Interviewer: The target is an Actinomycetes protein containing a tyrosine-specific phosphatase domain: MTDPTVERLEFTAVANLRDLGGWATTDGRRVTRGRLFRSAALDRASDADRGTLVGLGLRSIYDLRSIAETQAAPDPVLAGVVGIHLDVVADAQSISAPANLDKVLSDPETVALASEKLADGSGVARMVESYRELVNLPSALASYRALFIGLLDDDAALFHCTAGKDRTGWAAASLLTLLGVERDDVYRDYLLTNEQFLPAIAHIFDGFAAAGGDPELLRPLLGVRADYLDAAFAEVEQLFGTVERYFAEGLGIDDDAQAELRERYLV

The starting nanobody is: QLQLVESGGGLVQAGGSLRLSCTASGSAYGMGWFRQGPGKEREFVAVINADGTNTYYVDSVKGRFTISRDNAKNTLYLQMNSLKSEDTAVYYCAAFSNPRYGGFSYWGKGTRVTVSS

The predicted pose of the binder on its target:
Amino acid sequence: MTDPTVERLEFTAVANLRDLGGWATTDGRRVTRGRLFRSAALDRASDADRGTLVGLGLRSIYDLRSIAETQAAPDPVLAGVVGIHLDVVADAQSISAPANLDKVLSDPETVALASEKLADGSGVARMVESYRELVNLPSALASYRALFIGLLDDDAALFHCTAGKDRTGWAAASLLTLLGVERDDVYRDYLLTNEQFLPAIAHIFDGFAAAGGDPELLRPLLGVRADYLDAAFAEVEQLFGTVERYFAEGLGIDDDAQAELRERYLV
Amino acid sequence: QLQLVESGGGLVQAGGSLRLSCTASGSAYGMGWFRQGPGKEREFVAVINADGTNTYYVDSVKGRFTISRDNAKNTLYLQMNSLKSEDTAVYYCAAFSNPRYGGFSYWGKGTRVTVSS
């Protein structure tokens, strides 16, 4: 075995990108590699990153962001790759990402206000509620339905939001669960975001600290936590009973379509 | 391990044409070309997906370079037309063997292209 010239090109400007393939399922199969990808936003993809996206053979990119986020930071247009916009949180009353997050979270007056809010736990409580909304909003149900219906006819696909952590994390966690990945591994994939996204925004933590804030107050909001994902699964249990019924009754992905997803994405 | 062997480099006058080839020792998913000019970092040139249905080019070569592949021969090509002095570089063939991390995993040793005025 000789391979003296192997060198990997990593993405340089796209955070949180990974293949969902390779996870084992409880029935002894594995999620197929090279078919299901997740990431943060793609708006800063370099030419090499764009080449990698095309070289992966992507047929579709599913953008789960709000209209405002997509307009502010458009996905690249790649020949032969269909961009599909699915605003998961269109029906949320108060979902609004601040523009220029790095500047906002380095302004001392804003940092003082945010620190007060973060210290009282309201930010974490809002994140927990937002995960329930990923399950119960009509726009979330419609958007995740469209995503998973699209995957029934797709080839290699990528889905993303801004950080690739929440809207994307629920898409991945619910799909992996449907495919039969055991819960500990579903959470392991979910929590990889803390390793694969937070380093890319280290400057935001540094700016917060320089403006007088405690960066540990930010970490729960900028990263992910198991109790956030717990809230989404608990909402599924409350409203539908099981993930399979969430897919069937909430998303309109009936038993035959669920079986087709398993046939397409398990080996 | 996948082996990639480039050929077809050489000296060519500005405005001329040259065709690079890269033979792979086995099947590969996406394949592409990179180049490294004198004193410069290696830069992306072009990529083609596994079945050849989609391509992407860096802006500086669009309309002049054409990437293609012949999967029966495990061979990647780069047709370079209207060559300019700034195209002078060592050209590297690269391939995905496993898209798990979304990157080119295998590289050839390169073939030199010199574009003279």

How does it sit?

Designer: All structures and binding effects here come from computation on modelled complexes, not from measurement. Numbering is sequential along each chain, without an antibody scheme. Binder F44, V47, Y56, V58 and F96 lie along the target helix spanning D47 to L56. Binder Y56 hydrogen-bonds to target D47, and binder N54 to the backbone of target A79. In the binder's CDR3 loop, P99 meets target F37 and Y101 meets target R8.

Interviewer: What happens with the binder mutations T55V+R100L?

Designer: T55 grazes target V54, and R100 sits near the similarly charged target R33. Predicted binding is greatly reduced, with no reliable pose. Removing a repulsion might seem helpful, but the contacts don't explain this result or show which mutation is responsible.

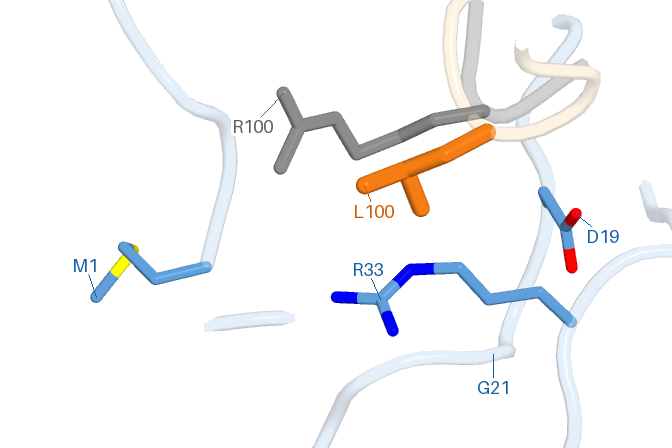
R100L near target D19 and R33, with the old side chain gray, the new one orange and target residues blue. Each close-up shows one of several predicted models, with close polar atoms joined by dashes; the text counts only contacts that most of the models share.

Interviewer: And F96Y+Y106V?

Designer: F96 rests against target T52, G55 and L56, and Y106 against target D3. The pair is predicted to be severely damaging, and the binder has no dependable placement. An added hydroxyl may fit poorly against the helix, or valine may be too short to replace Y106.

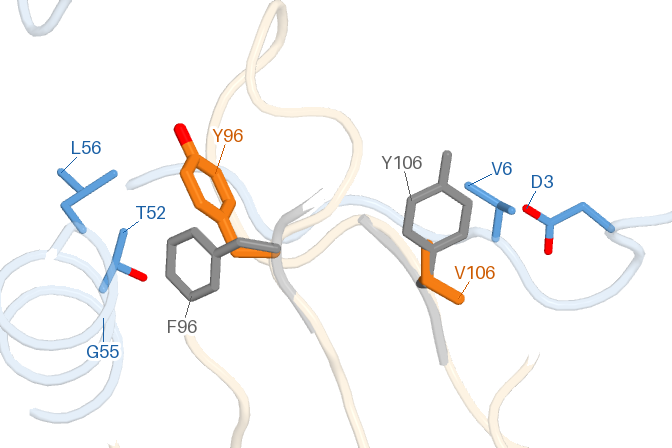
F96Y+Y106V laid onto the earlier pose, with target D3, T52, G55 and L56.

Interviewer: What about N98L alone?

Designer: N98 has no lasting contact with the target. Predicted binding is improved, making this the best design so far. Leucine makes no consistent contact either, so the effect may be indirect, perhaps through the loop's shape.

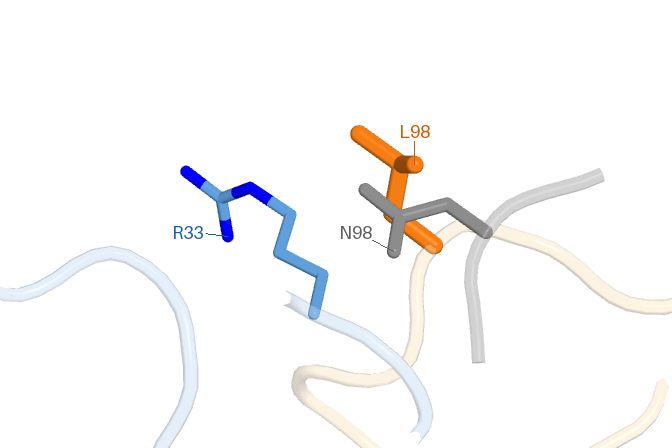
N98L with target R33.

Interviewer: With L98 in place, what does F96N+P99A do?

Designer: F96 still lies on target T52, G55 and L56, while P99 now meets target D19. The mutations are predicted to strongly destabilize the complex, and no clear pose emerges. Losing a hydrophobic contact, loosening the loop, or both could be responsible.

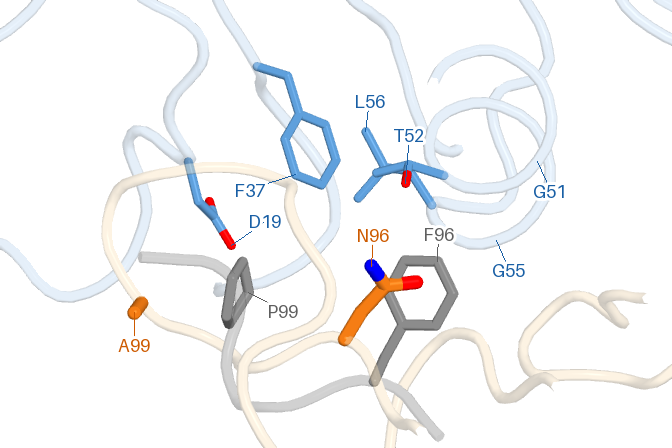
F96N+P99A with target D19, F37, T52, G55 and L56.

Interviewer: How does A28N+F104L fare?

Designer: A28 makes no regular contact, and F104 only brushes target E7, L9 and T52. Predicted binding is sharply reduced, leaving the pose uncertain. Such light contacts hardly explain it, though F104 might help support the binder's own loop.

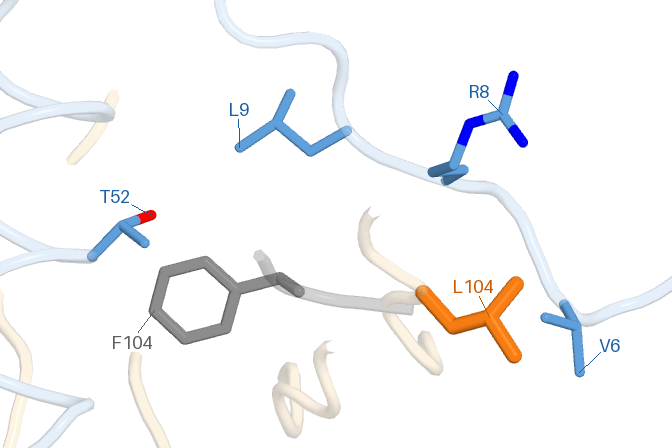
F104L laid onto the earlier pose, with target V6, R8, L9 and T52.

Interviewer: What about F96L+G102D?

Designer: F96 covers target T52, G55 and L56, and G102 lightly touches target L17, T52 and L56. Predicted binding is greatly improved, and both mutations are carried forward. L96 keeps the helix contacts, while D102 only grazes target E10. The binder shifts, bringing its Y101 against target L17 and T52. That repositioning may be the benefit, but neither mutation can be credited alone.

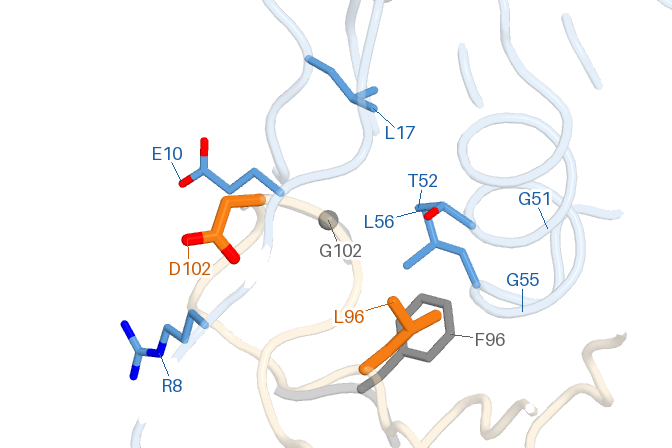
F96L+G102D with target E10, L17, T52, G55 and L56.

Interviewer: And L96I+L98P on top of that?

Designer: L96 sits on that same helix patch, and L98 skims target D19, G34 and L56. The pair is predicted to stabilize the complex and joins the best design so far. I96 holds target T52 and G55, while P98 makes no persistent contact. The pose moves again: binder Y101 trades target L17 and T52 for D19 and R33, and binder D102 settles against target L17. Proline restricts the backbone, so it may favor a useful loop shape.

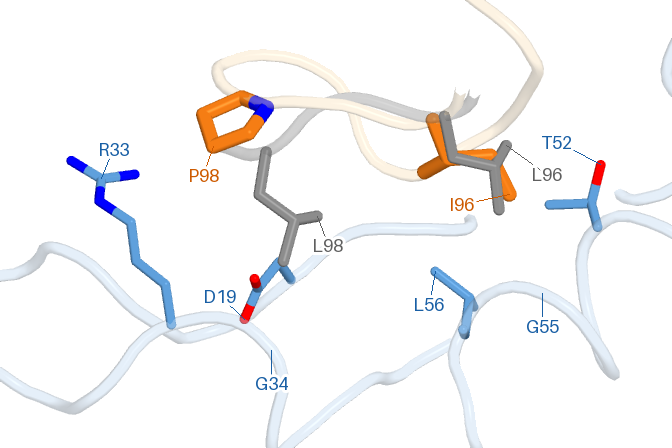
L96I+L98P with target D19, G34, T52, G55 and L56.

Interviewer: What does Y56I+S105R do?

Designer: Y56 hydrogen-bonds to target D47 and lies against D47, R50 and V54; S105 just reaches target P4. Predicted binding is greatly reduced. I56 keeps target R50 and V54 but loses D47, and R105 only skims target V6, E7, R8 and E10. Binder F34, I96 and Y101 also lose target A48, T52 and L56, respectively, suggesting a disturbance well beyond one hydrogen bond.

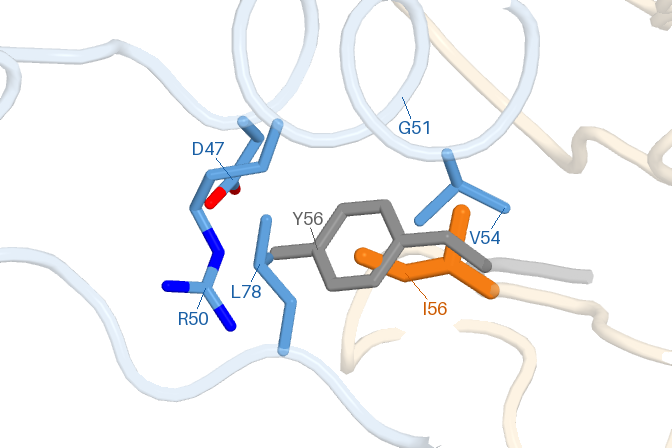
Y56I with target D47, R50 and V54.

Interviewer: And Y56L+Y101F?

Designer: Y56 has those same contacts, and Y101 lies against target D19, R33, F37 and L56. Predicted binding is essentially unchanged, so the best design so far keeps both tyrosines. L56 retains target R50 and V54 without D47. F101 keeps the tyrosine's partners and adds target G34, while binder F104 gains target T52. The bond to D47 therefore looks dispensable here, unless those gains offset its loss.

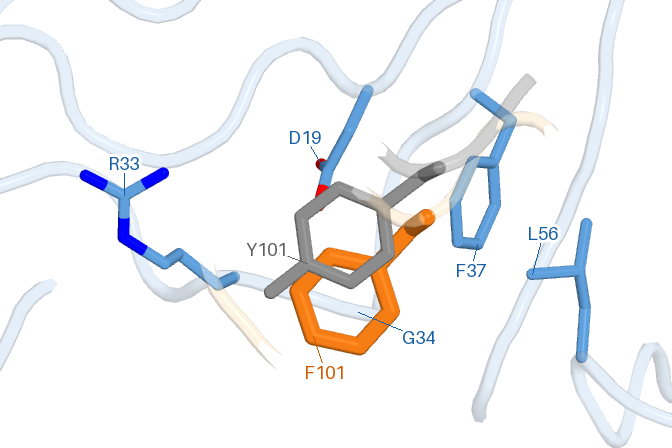
Y101F with target D19, R33, G34, F37 and L56.

Interviewer: How about I96W+D102E?

Designer: I96 contacts target T52 and G55, and D102 contacts target L17. These mutations are predicted to be highly damaging, with no trustworthy pose. Both side chains grow, and tryptophan especially may be too bulky beside the helix, though its effect isn't isolated.

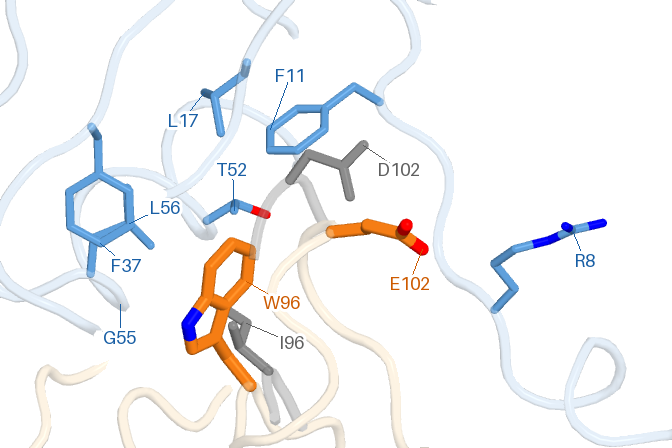
I96W+D102E with target L17, T52, G55 and L56.

Interviewer: What happens with Y29T+D102P?

Designer: Y29 has no stable target contact, and D102 rests on target L17. The pair is predicted to be advantageous, and both mutations are kept. T29 brushes target G55, while P102 nestles among target L17, R18, F37 and L56. As the pose shifts, binder F34 gains target F11, and binder R100 forms a backbone-to-backbone hydrogen bond with target D19. Binder Y101 leaves target D19, R33 and F37 and gains R18. Proline plausibly suits this largely hydrophobic patch better than a charged aspartate, although T29 may contribute.

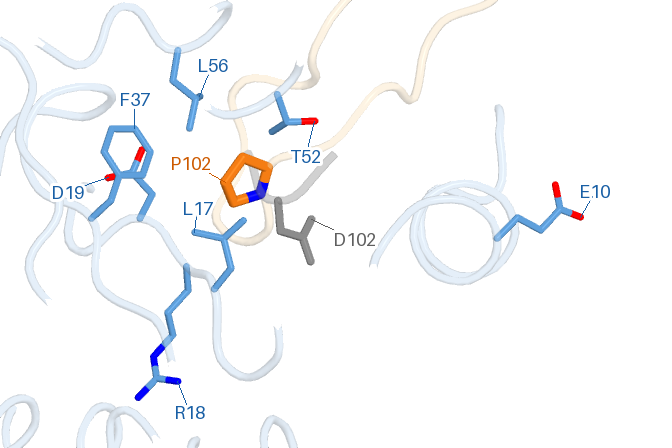
D102P with target L17, R18, F37 and L56.

Interviewer: And S105D?

Designer: S105 lightly touches target P4 and R8. The mutation is predicted to be tolerated, with about the same binding, and is not carried forward. D105 rests against target P4, but no salt bridge to R8 appears, which may be why the charge adds little.

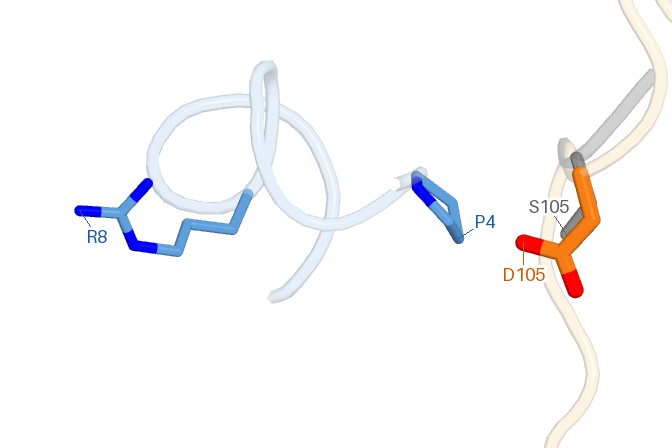
S105D with target P4 and R8.

Interviewer: What about I96G+R100Y?

Designer: I96 meets target T52 and G55. R100 has its backbone bond to target D19 and leans on target W23. Predicted binding is greatly reduced, and the mutant cannot be placed reliably. Glycine removes the side chain facing the helix and adds flexibility, while tyrosine may fit poorly where the more pliable arginine lies. Either could matter.

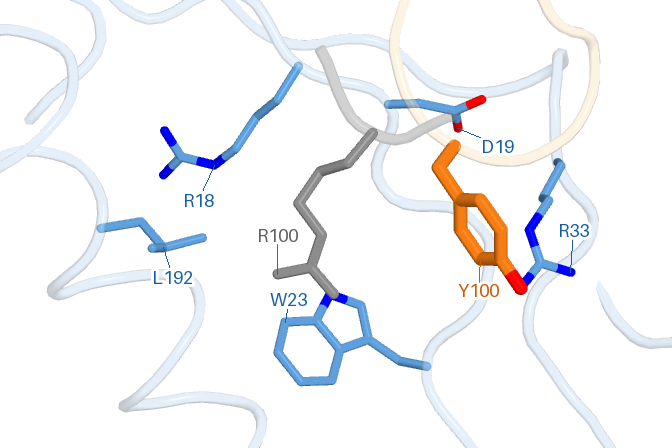
R100Y with target R18, D19, W23 and R33.

Interviewer: What does F104T do by itself?

Designer: F104 now lies against target G51. The mutation is predicted to destabilize the complex severely. T104 merely grazes target R8, and the pose changes: binder F34 loses target A48, binder R42 loses target F11, and binder R100 loses its bond to target D19. Glycine leaves a flat spot on a helix that a ring can cover, so the small, polar threonine probably removes a support for the wider interface.

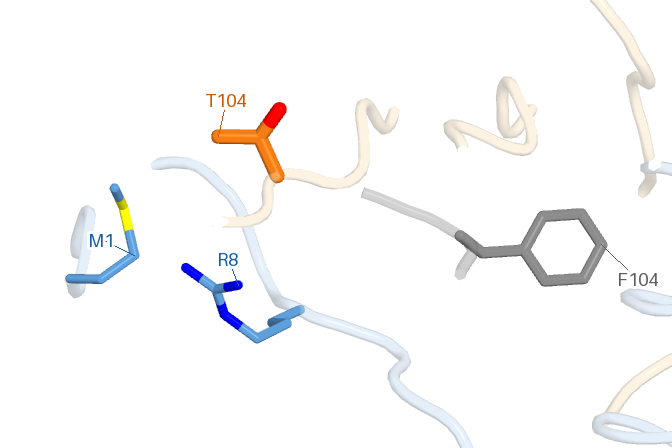
F104T with target M1 and R8, the old binder laid onto the new pose.

Interviewer: And the combination G103T+F104T?

Designer: G103 skims target R8 and T52, beside F104 on target G51. Again, predicted binding is greatly reduced. T103 brushes target R8, and T104 has no lasting partner. In the shifted pose, binder P99 gains target L17, and binder R100 hydrogen-bonds to the backbones of target D19 and G21. However, binder G30 loses its backbone bond to target G55, and binder F34 and R42 lose target A48 and F11. The new bonds apparently cannot compensate.

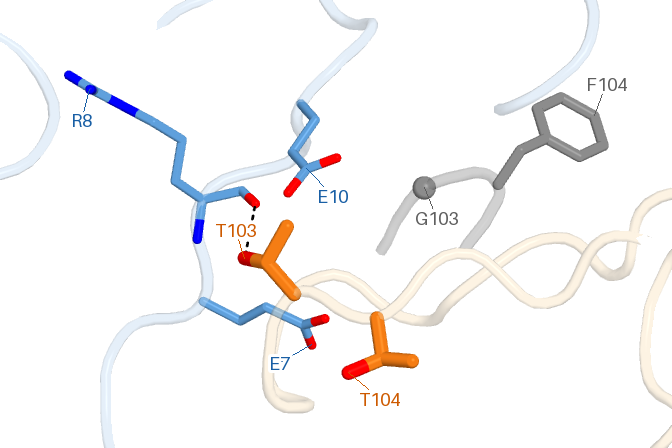
G103T+F104T with target E7, R8 and E10, the old binder laid onto the new pose.

Interviewer: How does G30T+G103Y fare?

Designer: G30 bonds backbone to backbone with target G55, and G103 sits lightly by target R8 and T52. The pair is predicted to be very damaging. T30 still bonds to G55, while Y103 contacts target R8 and T12 and bonds to the backbone of target L17. The binder moves, its Y56 gaining target G51 and its Y101 gaining target D19 and R33. But binder V47 and N54 both lose target V54, and N54 loses its bond to target A79. The added bulk may lever the framework away.

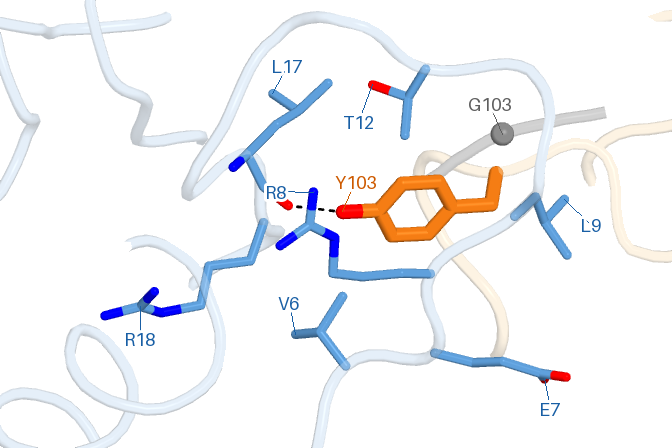
G103Y with target R8, T12 and L17.

Interviewer: What about G30S+Y101D?

Designer: G30 has its bond to target G55. Y101 lies against target R8, R18 and Q196, and its backbone hydrogen-bonds to R8. Predicted binding is sharply reduced, with no convincing pose. Aspartate might seem suited to those arginines, but it cannot offer a ring's broad surface. Replacing the glycine could also be responsible.

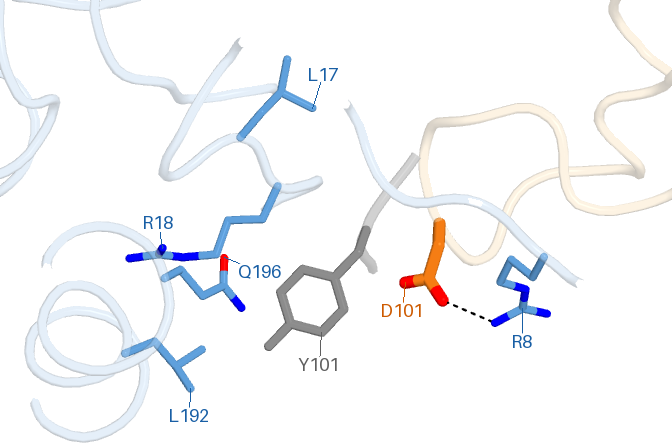
Y101D with target R8, R18 and Q196.

Interviewer: Which design is best overall?

Designer: The one carrying Y29T+F96I+N98P+G102P relative to the start. Its predicted binding is greatly improved, and its interface is modelled with confidence: QLQLVESGGGLVQAGGSLRLSCTASGSATGMGWFRQGPGKEREFVAVINADGTNTYYVDSVKGRFTISRDNAKNTLYLQMNSLKSEDTAVYYCAAISPPRYPGFSYWGKGTRVTVSS

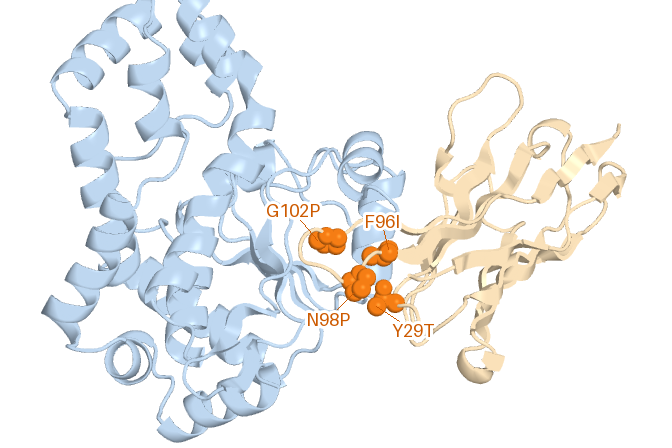
The whole final complex, target pale blue and binder pale orange, with side chains that differ from the start as orange spheres.

Interviewer: So what does this target want from a binder?

Designer: The predictions favor a largely hydrophobic face along the target helix from D47 to L56, built from binder F34, F44, V47, Y56, V58, I96 and F104. At 96 they favor a medium aliphatic side chain, and at 104 phenylalanine, whose importance a single mutation supports. Binder G30, N54 and R100 add hydrogen bonds to the target backbone at G55, A79 and D19, while binder W107 bonds to target E7.

In CDR3, they favor proline at 98, proline at 102 against target L17, F37 and L56, and an aromatic ring at 101. Position 105 accepts serine or aspartate. They disfavor threonine at 104 and, on evidence from paired mutations only, polar, tiny or very bulky residues at 96 and replacements of G30, R100 or G103. Above all, they disfavor new local contacts that come at the expense of the grip on the helix.